# Fitting a nanobody to a CoA-binding domain protein

This site on a CoA-binding domain-containing protein from Pseudomonadota poses a mixed chemical problem. A binder must cover greasy side chains around a helix, satisfy backbone hydrogen bonds along a neighbouring strand, and accommodate the charges nearby.

The target sequence: MGKGNAEMVIGLRRDPGFGPVVMVGMGGILIEVQKDVVFHRAPVSESEAARMLDQLKSKQILNGVRGAPPVDRAALCRMIAAVSRFGAASGDWLQELDLNPVLAGPDGAIAVDCLLISDS

The starting nanobody: QVQLVESGGGLVQAGGSLRLSCVVSGSISKIIAMGWYRQAPGKQRELVAAIYGDDAPFYVDSVKGRFTISKDNAKKTVYLQMNSLKPEDTADYFCNLGRRRNGGPDVWGQGTQVTVSS

Folding the sequences together gives this model.
Amino acid sequence: MGKGNAEMVIGLRRDPGFGPVVMVGMGGILIEVQKDVVFHRAPVSESEAARMLDQLKSKQILNGVRGAPPVDRAALCRMIAAVSRFGAASGDWLQELDLNPVLAGPDGAIAVDCLLISDS
Amino acid sequence: QVQLVESGGGLVQAGGSLRLSCVVSGSISKIIAMGWYRQAPGKQRELVAAIYGDDAPFYVDSVKGRFTISKDNAKKTVYLQMNSLKPEDTADYFCNLGRRRNGGPDVWGQGTQVTVSS
């Protein structure tokens, strides 16, 4: 009975050497225990975001399991790309951003919560 | 201590416009980061837009091109201009401040109701 949505995390980090970096991962225990996360220098295009999704260990969840319909990958990739552009345009004040959870389903993707950490 | 007060909601016909305000008071010198969220009855809260420093804002896909977030640090106020409103925009709208790494508790206002009728 699970639900039509895959729980994910989309984040931004600032790397001293590479500058802004976008991250996408499967949510909950998968990101913490299994390190099911992919990073890329920001910004990314939608096609680059798609390749990031293809690198996730649990990527098959996005295709729908147990009869659930697939997630809207295009919407998810647009969100990843938009977050990455936000990170690339930010100054040094942005230290960390996490959209967590992101609920990705057949009708699109929504960010339920956003933790914003800025430099003082 | 910081407090947030949202205002500007109301009843509007589809296609109409509203401007929401979020006034920040208390021990804060300027607004660096702020997000607008919405929650319809029985639905999950969702991020709508965010602004950091003086850089370009972030918008979710469903509102991009229709909503504009801005801030006025002199008034310690963040705005959400909502144009071309649709019935699916009906929700309680909330603002929330960005936090420093060791920030205090998560602070939300009471929200302001937006109802878009067809």

Residues are numbered sequentially along each chain, not by an antibody scheme. All structures, and the effects of every change, are inferred from computer predictions rather than measured.

At the start, the nanobody's second binding loop, CDR2, lies against the target's helix and Trp93. Framework residues Tyr37 and Leu47, along with Arg99 in CDR3, hydrogen-bond to the target's backbone at Cys114, Ala111 and Leu116, respectively. Each variant alters the nanobody and is compared with the parent sequence, the best design so far.

1. Which direction does predicted affinity move with Ala33Leu/Gly53Val/Arg101Tyr? Downward. Ala33 in CDR1 and Gly53 in CDR2 only graze the target's Leu116 and Trp93, while Arg101 in CDR3 rests on its Ile117. The variant enlarges two small residues and removes a charge, but has no reliable bound structure to show which matters.

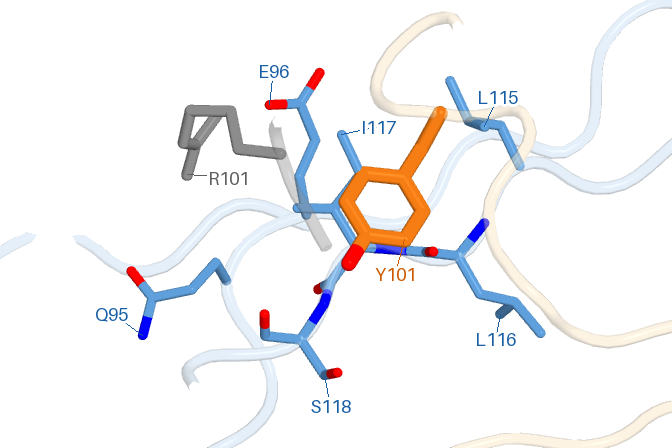
Arg101Tyr is overlaid on the parent's pose near target Glu96 and Ile117, with the old side chain gray, the new one orange and the target blue. These views use one predicted model apiece and draw its polar contacts as dashes; only those that persist from model to model count as bonds in the text.

2. How is the computed favourability of binding affected by Pro57Met/Phe58Tyr? It is essentially unaffected. In CDR2, Met57 packs against target Phe86 and Leu97, where proline only brushes Phe86. Position 58, now bearing a hydroxyl, trades the target's Ala82, Val83 and Phe86 for Met79. Gains and losses may cancel, and the parent sequence stays.

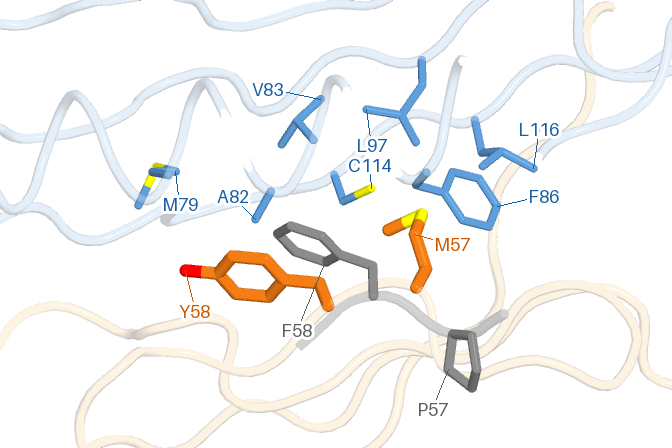
Phe58Tyr and Pro57Met appear with target Met79, Phe86 and Leu97.

3. What is the impact of Gly53Met/Arg101Gln on predicted binding strength? It decreases sharply. Methionine adds bulk beside the target's Trp93, and glutamine shortens and neutralises the side chain lying on target Ile117. Either could be costly, but the modelled complex is too uncertain to say.

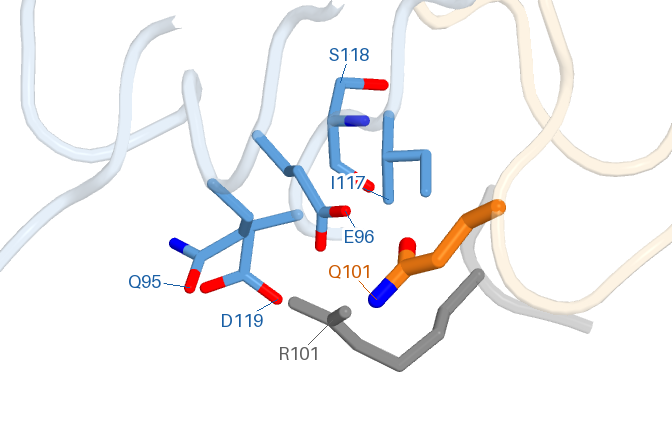
Arg101Gln is overlaid on the parent's pose near target Glu96 and Ile117.

4. Which way does Ala50Tyr/Phe58Asp/Arg99Leu move the expected affinity? Downward, with no dependable pose. In the parent sequence, Ala50 skims target Phe86, Phe58 covers the hydrophobic helix face, and Arg99 leans on target Leu115. Burying aspartate against that helix is a plausible penalty, though the other changes may contribute.

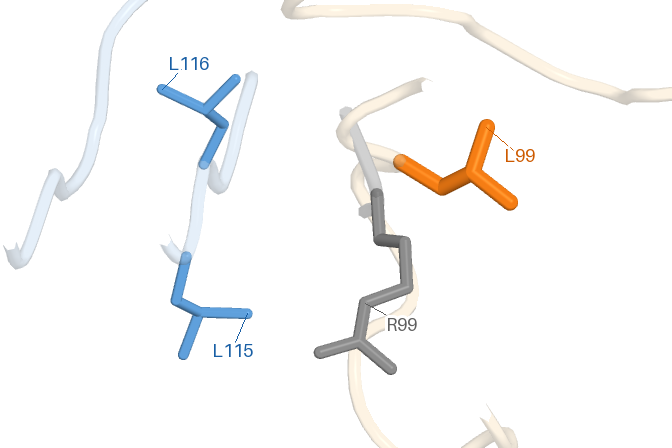
Arg99Leu is overlaid on the parent's pose beside target Leu115 and Leu116.

5. How does the modelled favourability of binding respond to Asp54Asn/Asp55Ser? It goes up, and both CDR2 changes carry forward. Asp55 hydrogen-bonds to the target's Trp93 and Gly91 backbone; serine bonds to target Ser90 instead, keeping the same packing partners. Asn54 just reaches Trp93, whereas Asp54 has no steady contact. Shedding two negative charges may make this loop easier to withdraw from water.

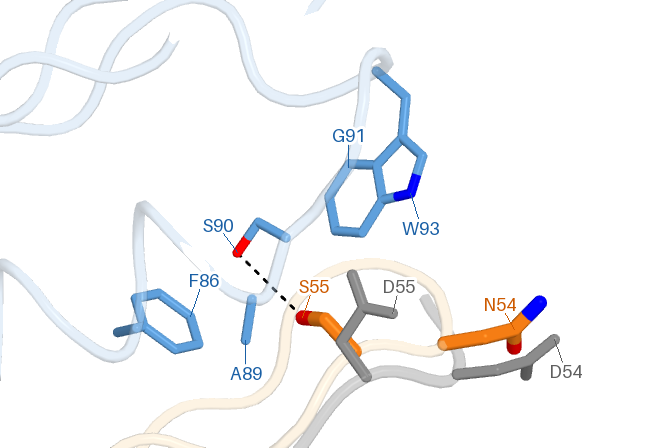
Asp55Ser and Asp54Asn are shown with target Ser90, Gly91 and Trp93.

6. What does Ala33Val/Tyr52Arg/Asp106Glu do to predicted binding strength? It falls steeply, leaving no trustworthy pose. Tyr52 in CDR2 sits among the target's Phe86, Trp93, Leu94 and Leu116, probably poor surroundings for arginine's charge. The variant also adds branching beside Leu116 and retains a negative charge near target Asp113, so the cause remains open.

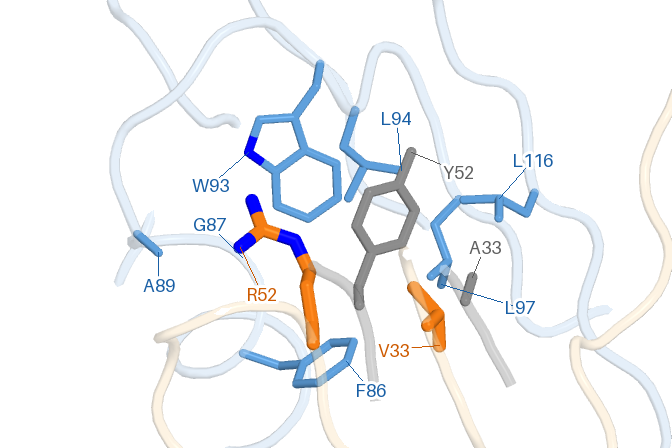
Tyr52Arg and Ala33Val appear with target Phe86, Trp93 and Leu116.

7. Where does computed affinity go with Ser55Phe/Arg101Tyr? Far downward. In the parent sequence, Ser55 hydrogen-bonds to target Ser90 and Arg101 forms a salt bridge with target Glu96. Phenylalanine lacks the hydroxyl and tyrosine the charge, which may explain why no convincing complex emerges.

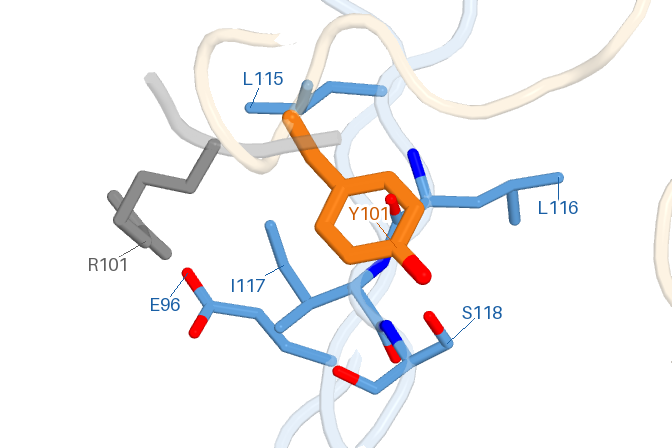
Arg101Tyr is overlaid on the parent's pose beside target Glu96 and Ile117.

8. How is the predicted favourability of binding affected by Ser55Asp/Arg101Leu? It drops greatly, and the pose becomes uncertain. Aspartate restores a charge near target Ser90, while leucine cannot pair with target Glu96. The starting design accommodates Asp55, so suspicion leans toward the loss of Arg101.

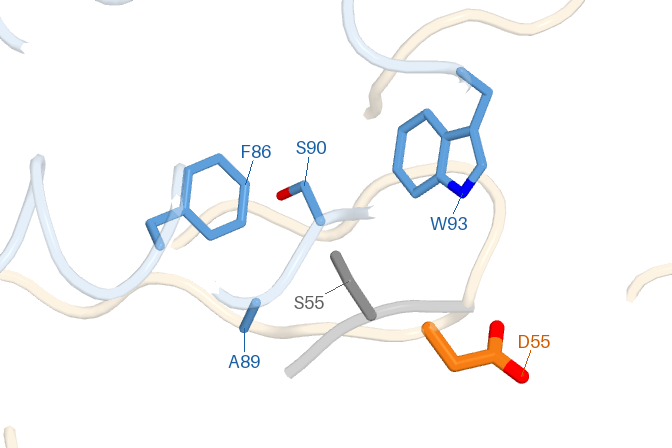
Ser55Asp is overlaid on the parent's pose near target Ser90 and Trp93.

9. What is the impact of Tyr52Phe/Ser55Arg on modelled binding strength? It decreases. Phe52 keeps most of tyrosine's neighbours, exchanging target Leu94 for Leu97. Arg55 still lies on target Trp93 but gives up serine's packing and hydrogen bond with Ser90. A long, charged side chain may suit that spot poorly, although neither change is tested alone.

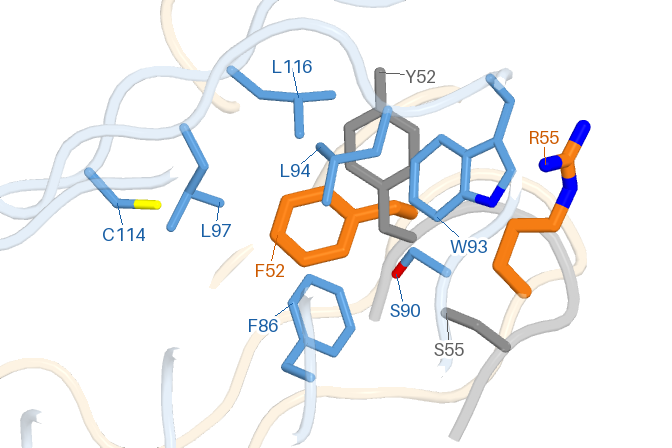
Tyr52Phe and Ser55Arg are drawn with target Phe86, Ser90 and Trp93.

10. Which direction does expected affinity move with Lys30Arg/Tyr52Ser/Phe58Leu? Upward, making this the parent sequence. Arg30 in CDR1 reaches target Trp93, where lysine has no stable partner. Ser52 surrenders much of tyrosine's packing but keeps target Phe86 and adds a hydrogen bond to Ser90. Leu58 covers the same helix patch as phenylalanine, and the binder's Ala50 now presses on Phe86. Smaller side chains may let CDR2 settle closer, but the credit belongs to the set.

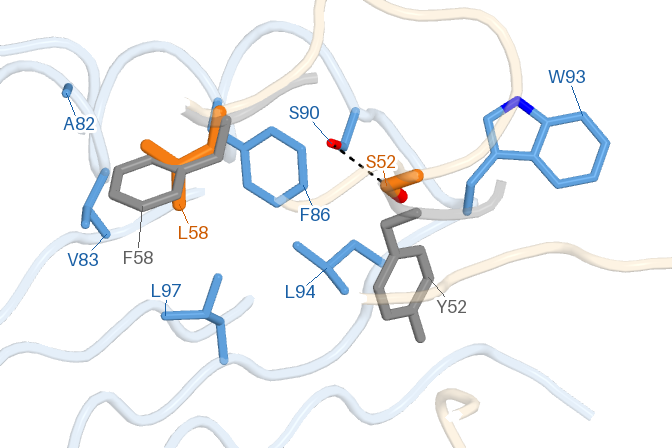
Tyr52Ser and Phe58Leu appear with target Ala82, Val83, Phe86 and Ser90.

11. How does Ser52Met/Leu58Ile/Arg100Gln affect the computed favourability of binding? It goes down sharply. Methionine cannot reproduce serine's hydrogen bond to target Ser90, isoleucine presents a different shape to the helix, and glutamine replaces an arginine resting on target Ser120. Without a credible pose, these remain possible explanations.

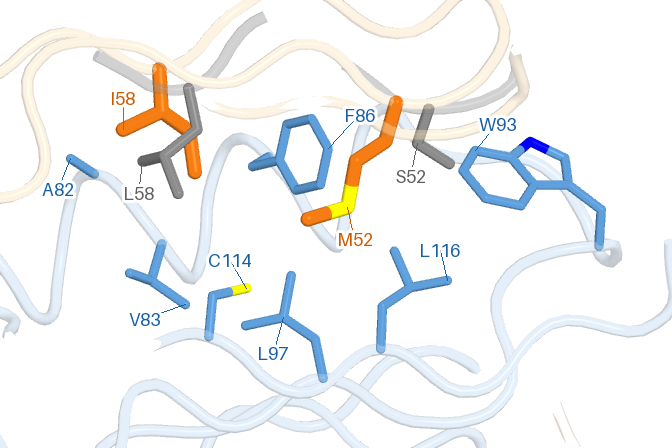
Ser52Met and Leu58Ile are shown with target Val83, Phe86 and Trp93.

12. What happens to predicted binding strength with Met34Leu/Ser55Pro/Gly98Tyr? It decreases greatly, with no clear placement on the target. Met34 in CDR1 and Gly98 in CDR3 only brush target Leu116, with Gly98 also near Ser118. Proline removes the hydroxyl that bonds to target Ser90. Adding proline and replacing glycine could also distort the loops.

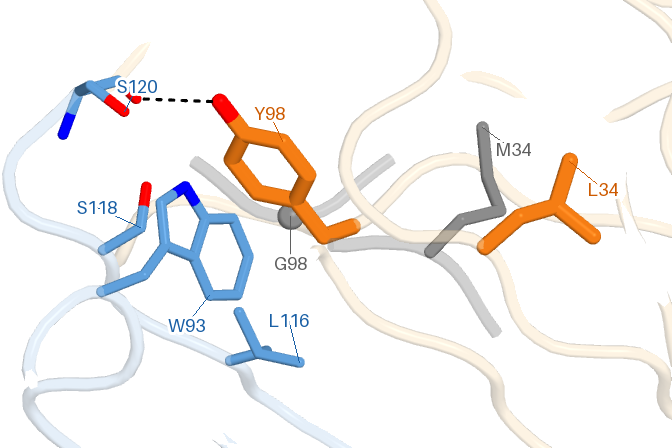
Gly98Tyr and Met34Leu appear with target Leu116 and Ser118.

13. Which way does modelled affinity move with Ile51Met/Ser55Leu/Asn96Met? Far downward. The binder's Ile51 hardly reaches target Phe86, and its Asn96 has no lasting contact. Losing Ser55's hydrogen bond to target Ser90 is the obvious chemical cost, but the pose is unresolved, and effects within the nanobody are also possible.

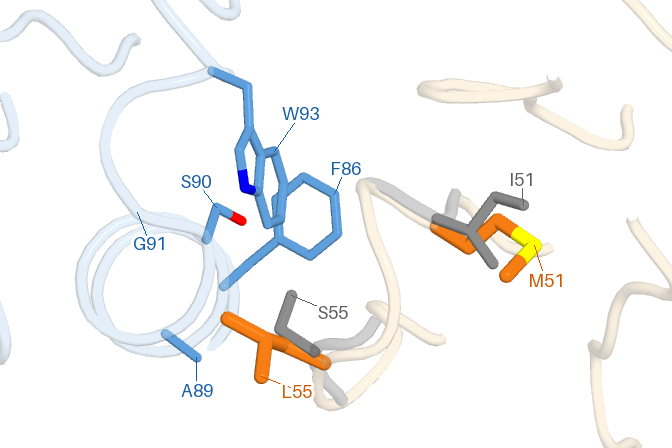
Ser55Leu and Ile51Met are drawn with target Phe86, Ala89 and Ser90.

14. How is the expected favourability of binding affected by Arg30Asn/Ile32Phe/Gly53Leu? It stays about level, so the parent sequence remains. Asn30 lets go of target Trp93 while Leu53 gains packing there, perhaps in compensation. Phe32 in CDR1 meets the target's Trp93 and Ser118, just as isoleucine does. In this background, position 53 has room for more than glycine.

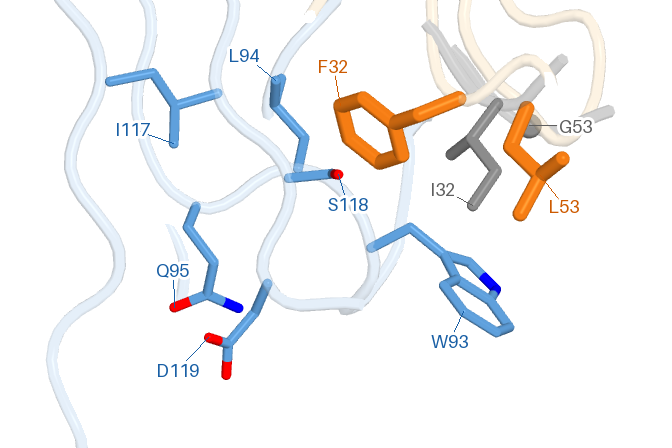
Ile32Phe and Gly53Leu appear with target Trp93 and Ser118.

15. What is the impact of Ile32Pro/Pro57Ala on predicted binding strength? It increases greatly, and both changes are kept. Pro32 actually touches less than isoleucine, leaving target Trp93 and only grazing Ser118, while position 57 still skims target Phe86. The gains lie elsewhere: the binder's Ala33 backbone hydrogen-bonds to Ser118, and framework Gln44 packs against target Leu103 and Ile110. Because proline restricts the backbone, the pair may work by reshaping the loops.

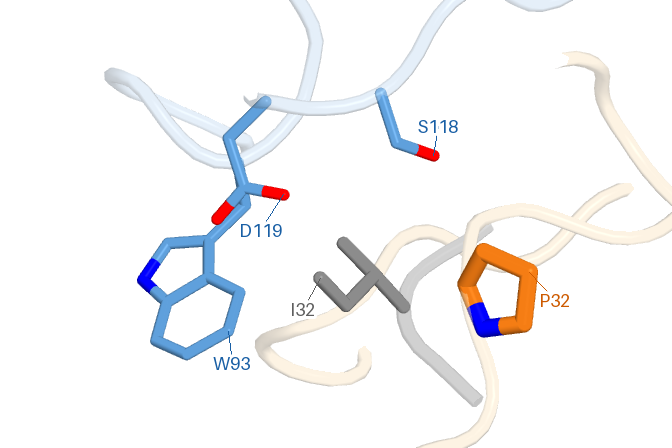
Ile32Pro is shown with target Trp93, Ser118 and Asp119.

16. Where does computed affinity move with Asn54Asp/Ala57Pro? Steeply downward. In the parent sequence, Asn54 hydrogen-bonds to the target's Ala89 backbone and lies against Ser90 and Trp93. Aspartate, whose charged side chain cannot donate a hydrogen bond, keeps none of this. The binder's Ala56 also loses target Phe86 and Ala89, possibly because proline returns next door.

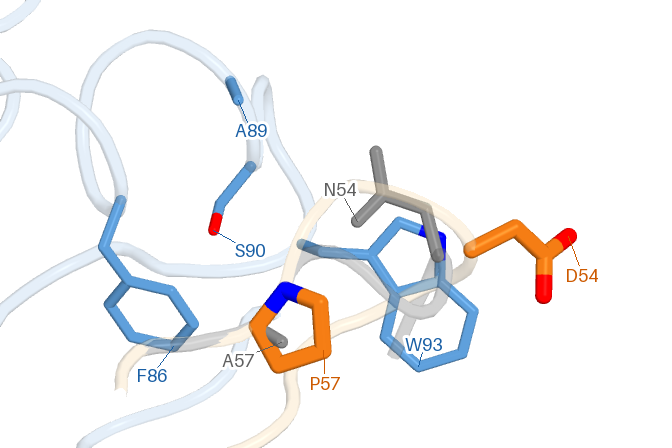
Asn54Asp and Ala57Pro appear with target Phe86, Ala89, Ser90 and Trp93.

17. How does the predicted favourability of binding respond to Asn54Ser/Leu58Trp? It goes down. Both positions retain their partners, with Ser54 adding a bond to the target's Ser90 backbone and Trp58 reaching its Met79, so local contacts do not explain the decline. The binder's Gln44 loses target Ile110 and Val112, suggesting a less favourable seating of the framework.

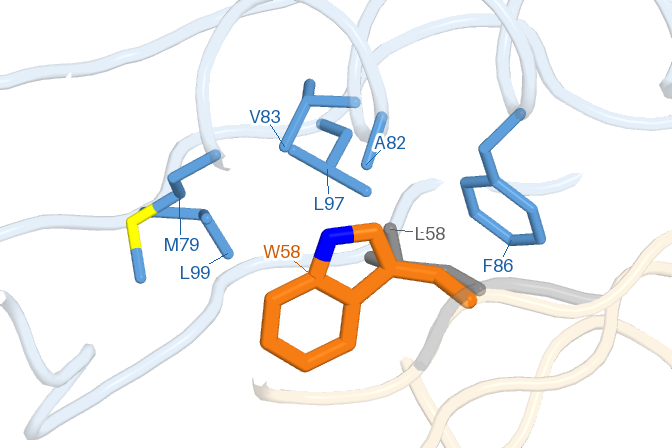
Leu58Trp is drawn with target Met79, Ala82, Val83 and Phe86.

18. What does Asn54Tyr/Asn96His do to modelled binding strength? It decreases sharply. Tyr54 preserves packing against target Ser90 and Trp93 but loses the Ala89 backbone bond, while binder position 96 still only grazes target Cys114. The binder's Ala33 also loses its bond to target Ser118. These losses apparently outweigh new links from binder Arg101 to the target's Ser118 and Asp119.

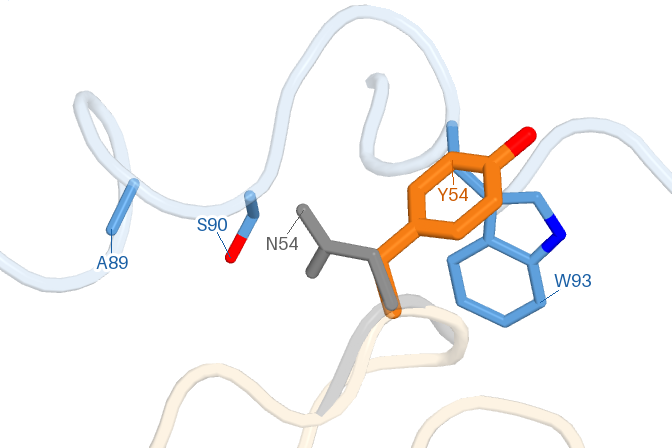
Asn54Tyr appears with target Ala89, Ser90 and Trp93.

19. Which direction does predicted affinity move with Ala56Leu/Leu58Pro? Far downward. Ala56 nestles against the target's Phe86, Ala89 and Ser90, whereas leucine manages only a glancing touch on Phe86. Pro58 loses target Val83, and the binder's Asn54 slips off target Trp93. Extra bulk and a constrained backbone may together pry CDR2 from the helix.

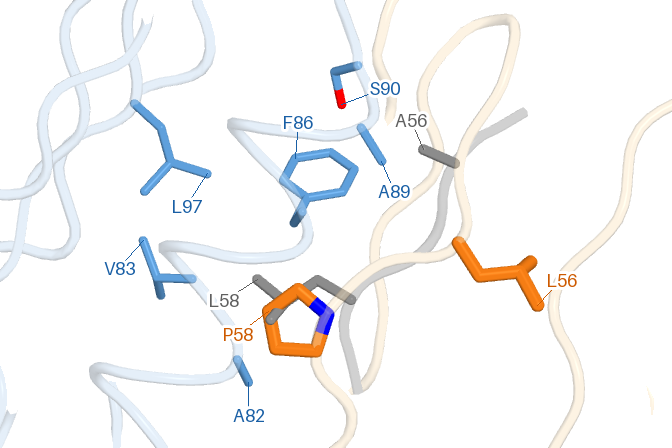
Leu58Pro and Ala56Leu are shown with target Val83, Phe86 and Ala89.

The best design is variant 15, with a confidently modelled interface and far stronger predicted binding than the start. It carries Lys30Arg/Ile32Pro/Tyr52Ser/Asp54Asn/Asp55Ser/Pro57Ala/Phe58Leu.

Its sequence: QVQLVESGGGLVQAGGSLRLSCVVSGSISRIPAMGWYRQAPGKQRELVAAISGNSAALYVDSVKGRFTISKDNAKKTVYLQMNSLKPEDTADYFCNLGRRRNGGPDVWGQGTQVTVSS

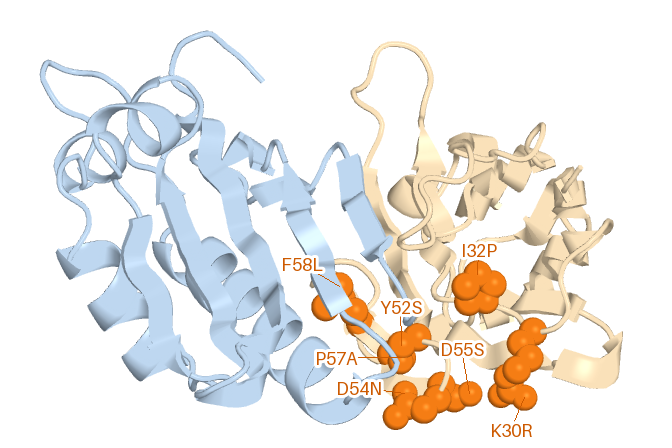
The whole final complex shows the target in pale blue and the binder in pale orange, with side chains that differ from the start as orange spheres.

What does this target want from a binder? Along its helix, the predictions favour a compact CDR2: alanines at 50 and 56 against target Phe86, and a medium-sized hydrophobic residue, leucine, at 58. They favour small, neutral hydrogen-bonding residues, Ser52, Asn54 and Ser55, near target Ala89 and Ser90, and pair Pro32 with Ala57, probably for loop shape.

Along the target's strand, the favoured design keeps the hydrogen bonds made by binder Ala33, Tyr37, Leu47 and Arg99, together with Gln44's packing. Its Arg45, Asp61 and Arg101 meet opposite charges on the target's Asp113, Arg78 and Glu96, respectively.

The predictions discourage aspartate at binder position 54, bulk at 55 or 56, charge or proline at 58, and replacing Arg101. Since the changes come in groups, each preference is an inference, but together they favour close fit and satisfied hydrogen bonds over larger side chains.